The target is dihydrofolate reductase from Erysipelothrix sp.

Target sequence: MFKIIVALDSDLAIGYQGWMPWDLPEDLQHFKDTTDGSNLLMGSTTFMGLKRPLPNRKTYVVSSKPVAESENVVWVSDLTTFINKHKNSDTDIFVCGGASIYKQLLPYTKEMIISLVNGKHKSDTLFPSFEAELFDKQLIKTYVDFKVFRYIRKGEIA

Starting minibinder: MRKLSDEEAMDILKAELLRLLKERGVKVKGANQFVSDDGRKIYVHVLSSPISERAEEEIKEELRRLGERLLRRPVEVVMFYEYSR

Backbone model:
């Protein structure tokens, strides 16, 4: 089952010039806690934004270029085949970006964990627009600089 | 002092990788490094401006020497480059 985890502002900003527009240590910890025990799916740029693969989980890296494989790192050269294999699986996979990966996985996503970062930020990269009315929205935690919402799709995935 | 973990060694190797690339005028946007399952290889993924074959070989050898010292065992370095505009 695909779940999105993302930090964005009210304008859907997720990135500027290859970086998140903010530095929020509590959101990084939230990401680690939320995804603990679950596998990850990300693009190669997002992967190279991590200094190393996260321990104790598989990281699926979408890239047209080869990625070294290990017990915990799996190269995905064909995202469509990957989606079809995993969309109805009982095993959770957290979709971690970037924008193209979010856009392609959103139709298959039952749940989104969204950190809404306070303020507006200069950005060249946006989270895809989506029909919020298709989801039940619940505030699950408030931090000084952001709030965490859980979005659960009301109907069936694609 | 305690023995370095693979993770601590990778942090030191990343700092050296970035230094070597900067010396050669290469702009780095990201890098991810980890040790193979059998501990015999260090995988280095780099998102950067283009790197010459000579520079790649020189960097690989410098990282191999450092990796061998930090991990206290022979290692091979395998480089994966992705070029950005």
């Amino acid at each position: 089952m695909f779940k999105i985890i993302v930090a964005l502002d009210s304008d859907l900003a997720i990135g500027y010039q290859g970086w998140m527009p903010w530095d929020l240590p509590e959101d990084l910890q939230h990401f680690k806690d939320t995804t603990d025990g679950s596998n990850l799916l990300m693009g190669s740029t997002t992967f190279m934004g991590l200094k190393r693969p996260l321990p104790n989980r598989k990281t699926y890296v979408v890239s047209s270029k080869p990625v070294a494989e290990s017990e915990n790192v799996v190269w995905v050269s064909d995202l469509t085949t990957f989606i079809n294999k995993h969309k109805n699986s009982d095993t959770d996979i957290f979709v971690c970006g970037g924008a193209s990966i979010y856009k392609q996985l959103l139709p298959y996503t039952k749940e989104m964990i969204i950190s809404l970062v306070n303020g507006k930020h200069k950005s060249d990269t946006l989270f895809p627009s989506f029909e919020a009315e298709l989801f039940d929205k619940q505030l699950i935690k408030t931090y000084v600089d952001f709030k965490v919402f859980r979005y659960i799709r009301k109907g069936e995935i694609a | 002092m305690r023995k370095l973990s693979d993770e601590e060694a990778m942090d030191i190797l990343k700092a050296e990788l970035l230094r070597l690339l900067k010396e050669r005028g290469v702009k780095v946007k990201g890098a991810n490094q980890f040790v193979s399952d059998d501990g015999r290889k260090i995988y280095v993924h780099v998102l950067s401006s283009p790197i010459s074959e000579r520079a790649e070989e020189e960097i690989k050898e410098e990282l191999r020497r450092l990796g061998e010292r930090l991990l206290r065992r022979p290692v091979e370095v395998v480089m994966f480059y992705e070029y950005s505009r």

All structures and binding effects described here are computed, and none has been measured.

## Mutant 1

What does K27→R/Q33→N/Y81→R do to the starting binder?

Result: Predicted affinity increases, and this mutant becomes the incumbent. The contacts do not explain why. In strand 1, Q33 made a backbone hydrogen bond with target K51, whereas N33 only brushes K51 and R52. Binder E7 also loses its backbone hydrogen bond to target R52. Loop position 27 stays clear of the target, and R81 in strand 3 gains only a faint contact with target K65.

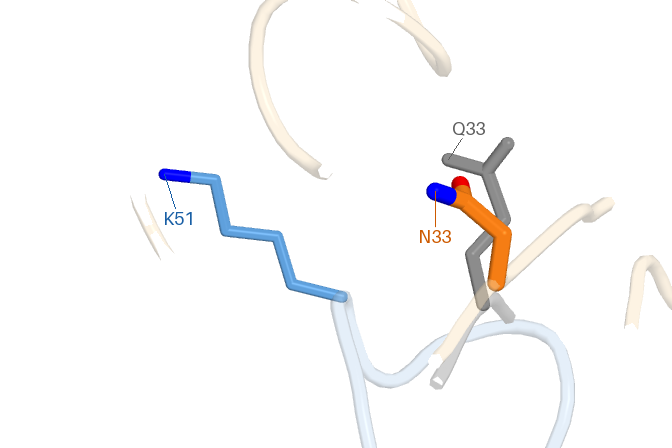
Q33→N beside target K51, with the old side chain in gray, the new one in orange and the target in blue. Here and below, any dashes link polar atoms that lie close in one sampled model; the text goes by what most predictions agree on, which may be fewer bonds.

## Mutant 2

How does the incumbent respond to F34→Y/E82→Q?

Result: The predicted effect is positive, and both replacements are kept. In strand 1, Y34 preserves the phenylalanine's contacts with target P53 and V73, adds F47, and hydrogen-bonds to the backbone of A68. Tyrosine plausibly suits a nonpolar patch with exposed backbone at its edge. In strand 3, Q82 retains the glutamate's hydrogen bond to target S44, adds one to S63, and lies against M48 and K65. Either replacement could be responsible.

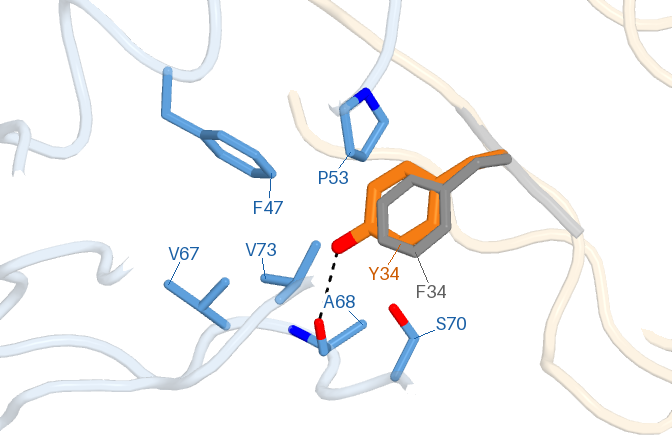
F34→Y among target F47, P53, A68 and V73.

## Mutant 3

What follows from Y34→Q/R72→G/Q82→V?

Result: Predicted affinity decreases sharply, and the complex cannot be modelled reliably. Glutamine lacks the ring that covered target F47, P53 and V73, while valine has no side-chain group to hydrogen-bond with target S44 or S63. Binder R72 had no lasting target contact, though glycine could loosen its loop. These possible causes cannot be separated.

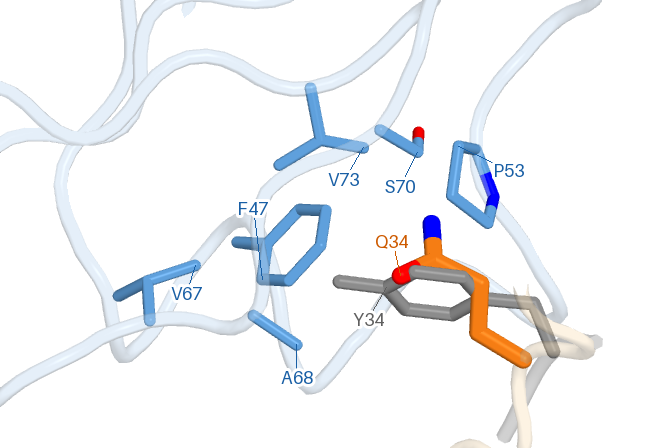
Y34→Q laid onto the incumbent's pose, near target F47, P53, A68 and V73.

## Mutant 4

Does K14→H, in helix 1, change the prediction?

Result: This replacement is expected to enhance affinity, and it joins the incumbent. K14 only grazed target K51, whereas H14 rests against it. A mostly neutral ring probably makes a better neighbor for that lysine than another positive charge does. Here the gain belongs to a single replacement.

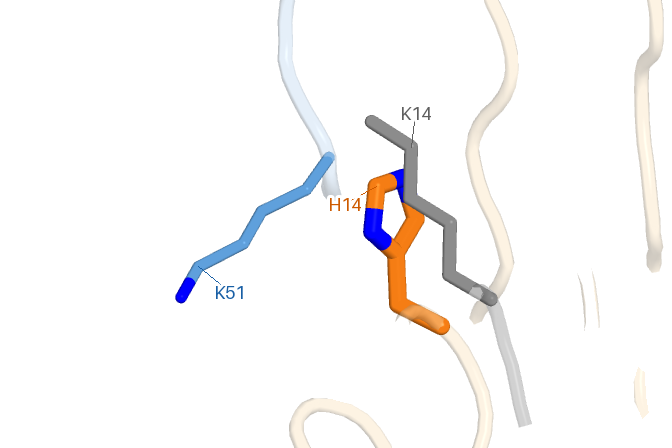
K14→H next to target K51.

## Mutant 5

Where does E7→Y/Y34→N/V46→L lead?

Result: The predicted effect is strongly negative. In helix 1, Y7 keeps the contact with target R52 and reaches P55, while position 46 in strand 2 still only skims target M48. N34 stays against target P53 and hydrogen-bonds to S70, but gives up F47, V73 and the bond to A68. Binder Q82 also loses its bond to target S44. Removing the ring at 34 is a likely cause, though it is not tested alone.

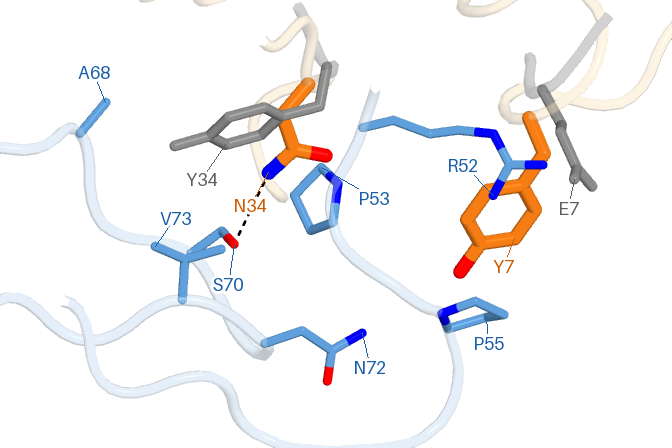
Y34→N and E7→Y with target R52, P53, P55, S70 and V73.

## Mutant 6

What should we expect of D11→L/Q82→K?

Result: Predicted affinity decreases. D11, in helix 1, formed salt bridges with target K51 and R52, whereas the uncharged leucine hardly reaches K51. K82 keeps target S44 and M48 but loses S63 and K65. The missing acid beside a positive patch seems the likelier cause, although the pairing leaves that uncertain.

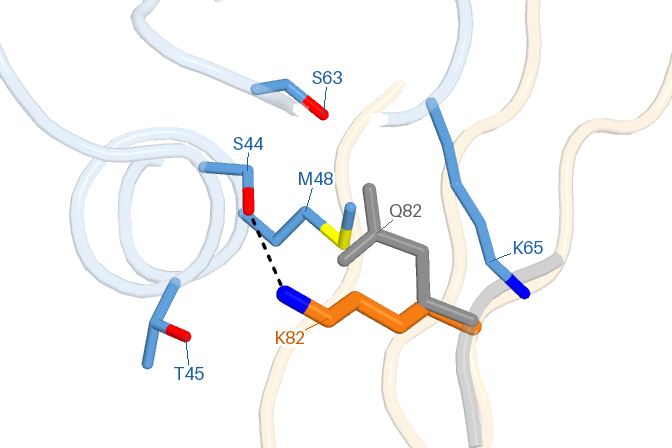
Q82→K near target S44, M48, S63 and K65.

## Mutant 7

How does H14→S/Q82→S compare with the incumbent?

Result: The pair is expected to reduce affinity. S14 makes only glancing contact with target K51, where histidine sat snugly, and binder D11 loses its salt bridge to that lysine. S82 gives up the hydrogen bonds to target S44 and S63 and scarcely meets M48 or K65. Serine may be too short at either site, or at both.

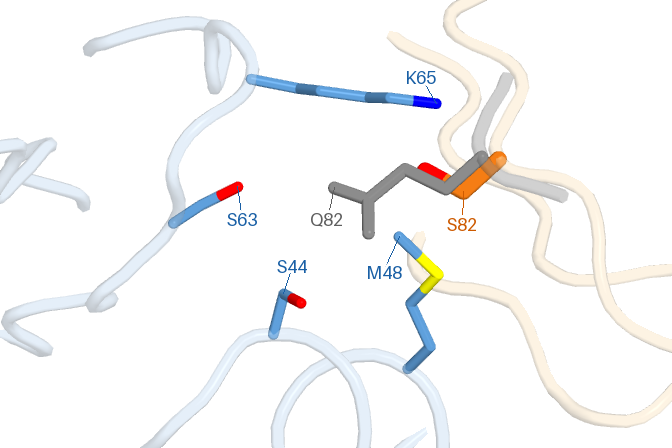
Q82→S with target S44, M48, S63 and K65.

## Mutant 8

What happens in strand 1 with N33→I/Y34→M?

Result: The predicted effect is negative. In the incumbent's current model, N33 makes a backbone hydrogen bond with target K51, and I33 preserves it. M34 touches target P53, A68 and V73, but loses F47 and the hydrogen bond to A68. The salt bridge from binder D11 to target K51 also disappears. A flexible nonpolar chain may be an incomplete substitute for tyrosine, though I33 could contribute.

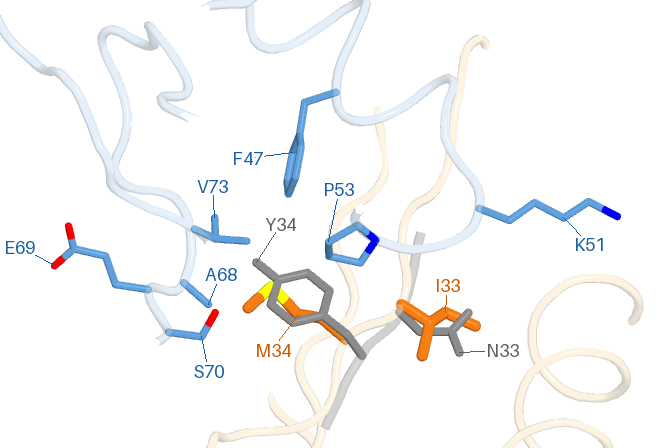
Y34→M and N33→I near target F47, K51, P53, A68 and V73.

## Mutant 9

And what about A31→P/Y34→K/Q82→R?

Result: Predicted affinity decreases steeply, with no dependable binding arrangement. In strand 1, A31 made a backbone hydrogen bond with target M48, and proline, which lacks an amide hydrogen, may disrupt that pairing. K34 would bring a charge to the nonpolar patch that tyrosine covered. R82 replaces the glutamine bonded to target S44 and S63, but its share cannot be judged here.

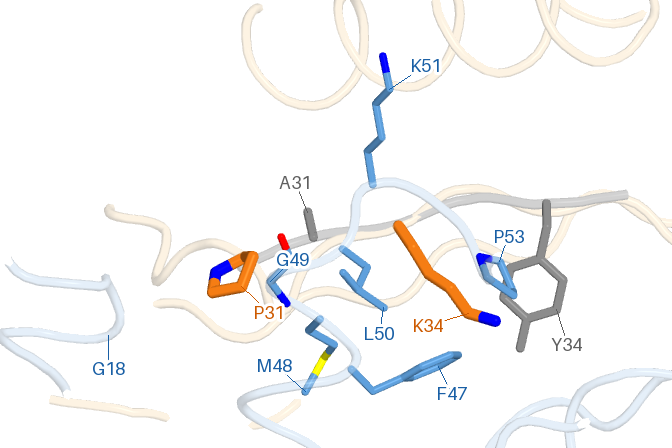
Y34→K and A31→P laid onto the incumbent's pose, near target F47, M48 and P53.

## Mutant 10

Does Q82→E, a return to the starting residue, matter?

Result: Predicted affinity is essentially unchanged, so Q82 stays. E82 keeps the hydrogen bond to target S44 and the contact with M48, while losing S63 and K65. Those extra contacts appear dispensable, which points to Y34 as the main source of the gain in mutant 2.

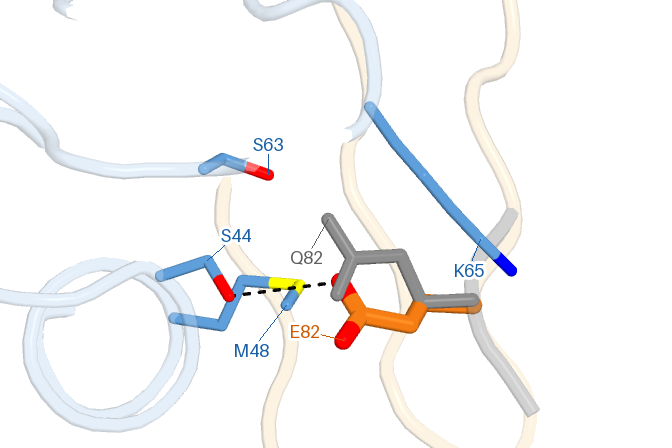
Q82→E beside target S44, M48, S63 and K65.

## Mutant 11

What about a positive charge there, with Q82→R alone?

Result: The predicted effect is neutral, and the incumbent stands. R82 loses target S44 but keeps M48, K65 and the hydrogen bond to S63, and adds bonds to the backbone of K65 and P66. The site seems to accept long polar side chains of either charge. That shifts suspicion toward D11→L in mutant 6, and toward A31→P or Y34→K in mutant 9.

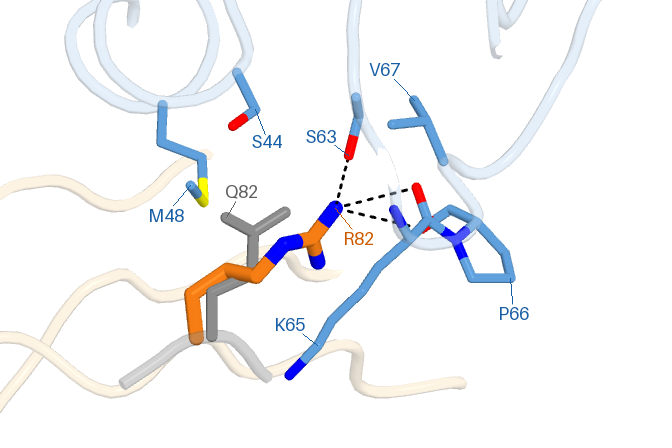
Q82→R among target S44, M48, S63, K65 and P66.

## Mutant 12

How does N32→F/Y43→N/L47→I fare?

Result: These replacements are expected to reduce affinity greatly, and no trustworthy complex emerges. N32, in strand 1, hydrogen-bonded to the backbone of target F47 and nestled against F47 and K51. Phenylalanine is bulkier and cannot make that side-chain bond. In strand 2, Y43 lay against target A68, and L47 against T45 and M48, so a smaller or differently branched residue could also spoil the fit.

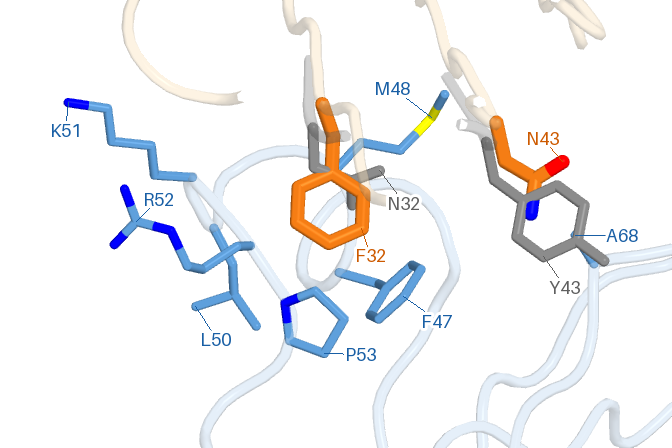
N32→F and Y43→N near target F47, K51 and A68.

## Mutant 13

What does shortening a helix 1 acid with E7→D do?

Result: Predicted affinity stays about level, and E7 is retained. Both acids lie against target R52, and D7 adds a salt bridge to it. That bridge brings no clear benefit, perhaps because binder D11 already pairs with the same arginine.

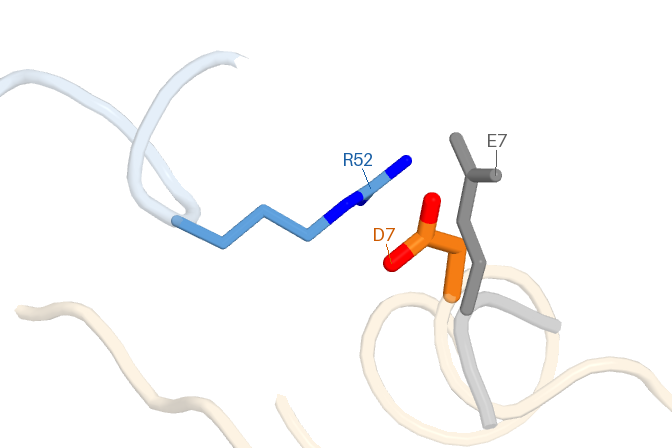
E7→D beside target R52.

## Mutant 14

What comes of N32→H/L47→F?

Result: The predicted effect is negative and large, leaving the binder's placement uncertain. Histidine can form hydrogen bonds, but its ring may not fit where asparagine met the backbone of target F47. Phenylalanine could likewise crowd target T45 and M48, which leucine touched. Neither explanation is isolated.

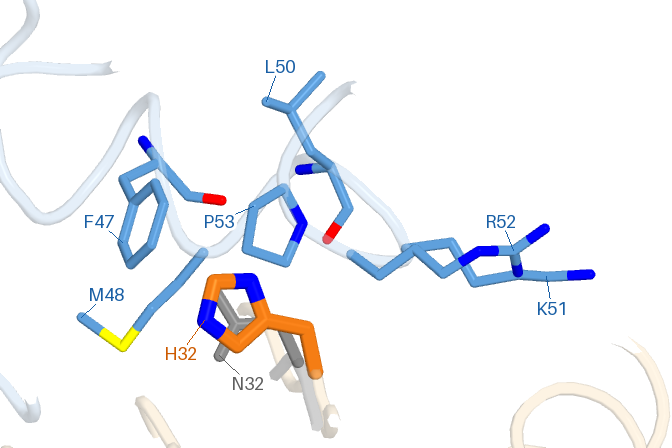
N32→H near target F47, M48 and K51.

## Mutant 15

How does strand 1 respond to K29→Q/N32→D?

Result: Predicted affinity decreases markedly, and the model finds no convincing way to bind. K29 made only slight contact with target Q17, G18 and W19. Aspartate matches asparagine in size but lacks its side-chain hydrogen bond donor, so it probably cannot engage the backbone of target F47 in the same way. This makes N32→D the stronger suspect, although position 32 is never changed alone.

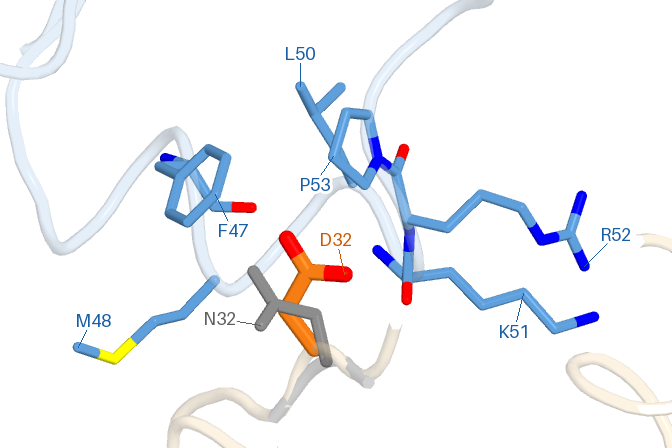
N32→D near target F47, M48 and K51.

## What the predictions favor

The best design is mutant 4, which carries K14→H/K27→R/Q33→N/F34→Y/Y81→R/E82→Q and has far higher predicted affinity than the start, with a confidently modelled interface.

Final sequence: MRKLSDEEAMDILHAELLRLLKERGVRVKGANNYVSDDGRKIYVHVLSSPISERAEEEIKEELRRLGERLLRRPVEVVMFRQYSR

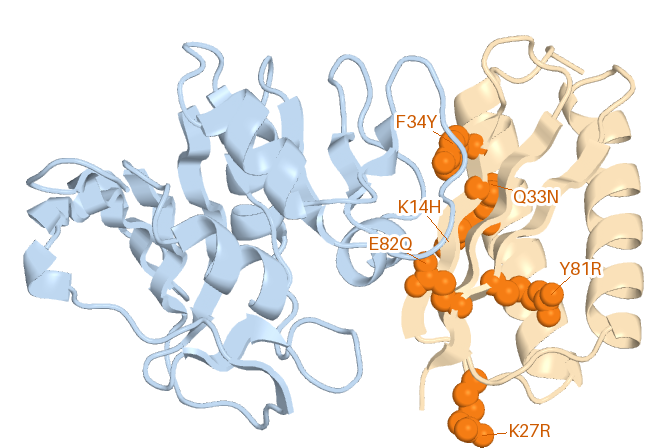
The final complex, with the target in pale blue, the binder in pale orange and side chains that differ from the start as orange spheres.

The predictions favor a binder strand whose backbone pairs with target M48 and K51 through positions 31 and 33. Along it, they favor asparagine at 32 for the backbone of target F47, and tyrosine at 34 to cover F47, P53 and V73 while bonding to A68. Facing target K51 and R52, helix 1 does best with an acid at 11 and histidine at 14, and either acid serves at 7.

Binder Y43, H45, L47 and F80 complete the surface against target residues including M48 and A68, and D37 meets S70 and E71, though none is tested alone. Position 82 accepts glutamine, glutamate or arginine about equally.

The changes to avoid, all inferred from combined replacements, are proline at 31, a ring or an acid at 32, a nonaromatic residue at 34, loss of the charge at 11, and short side chains at 14 and 82.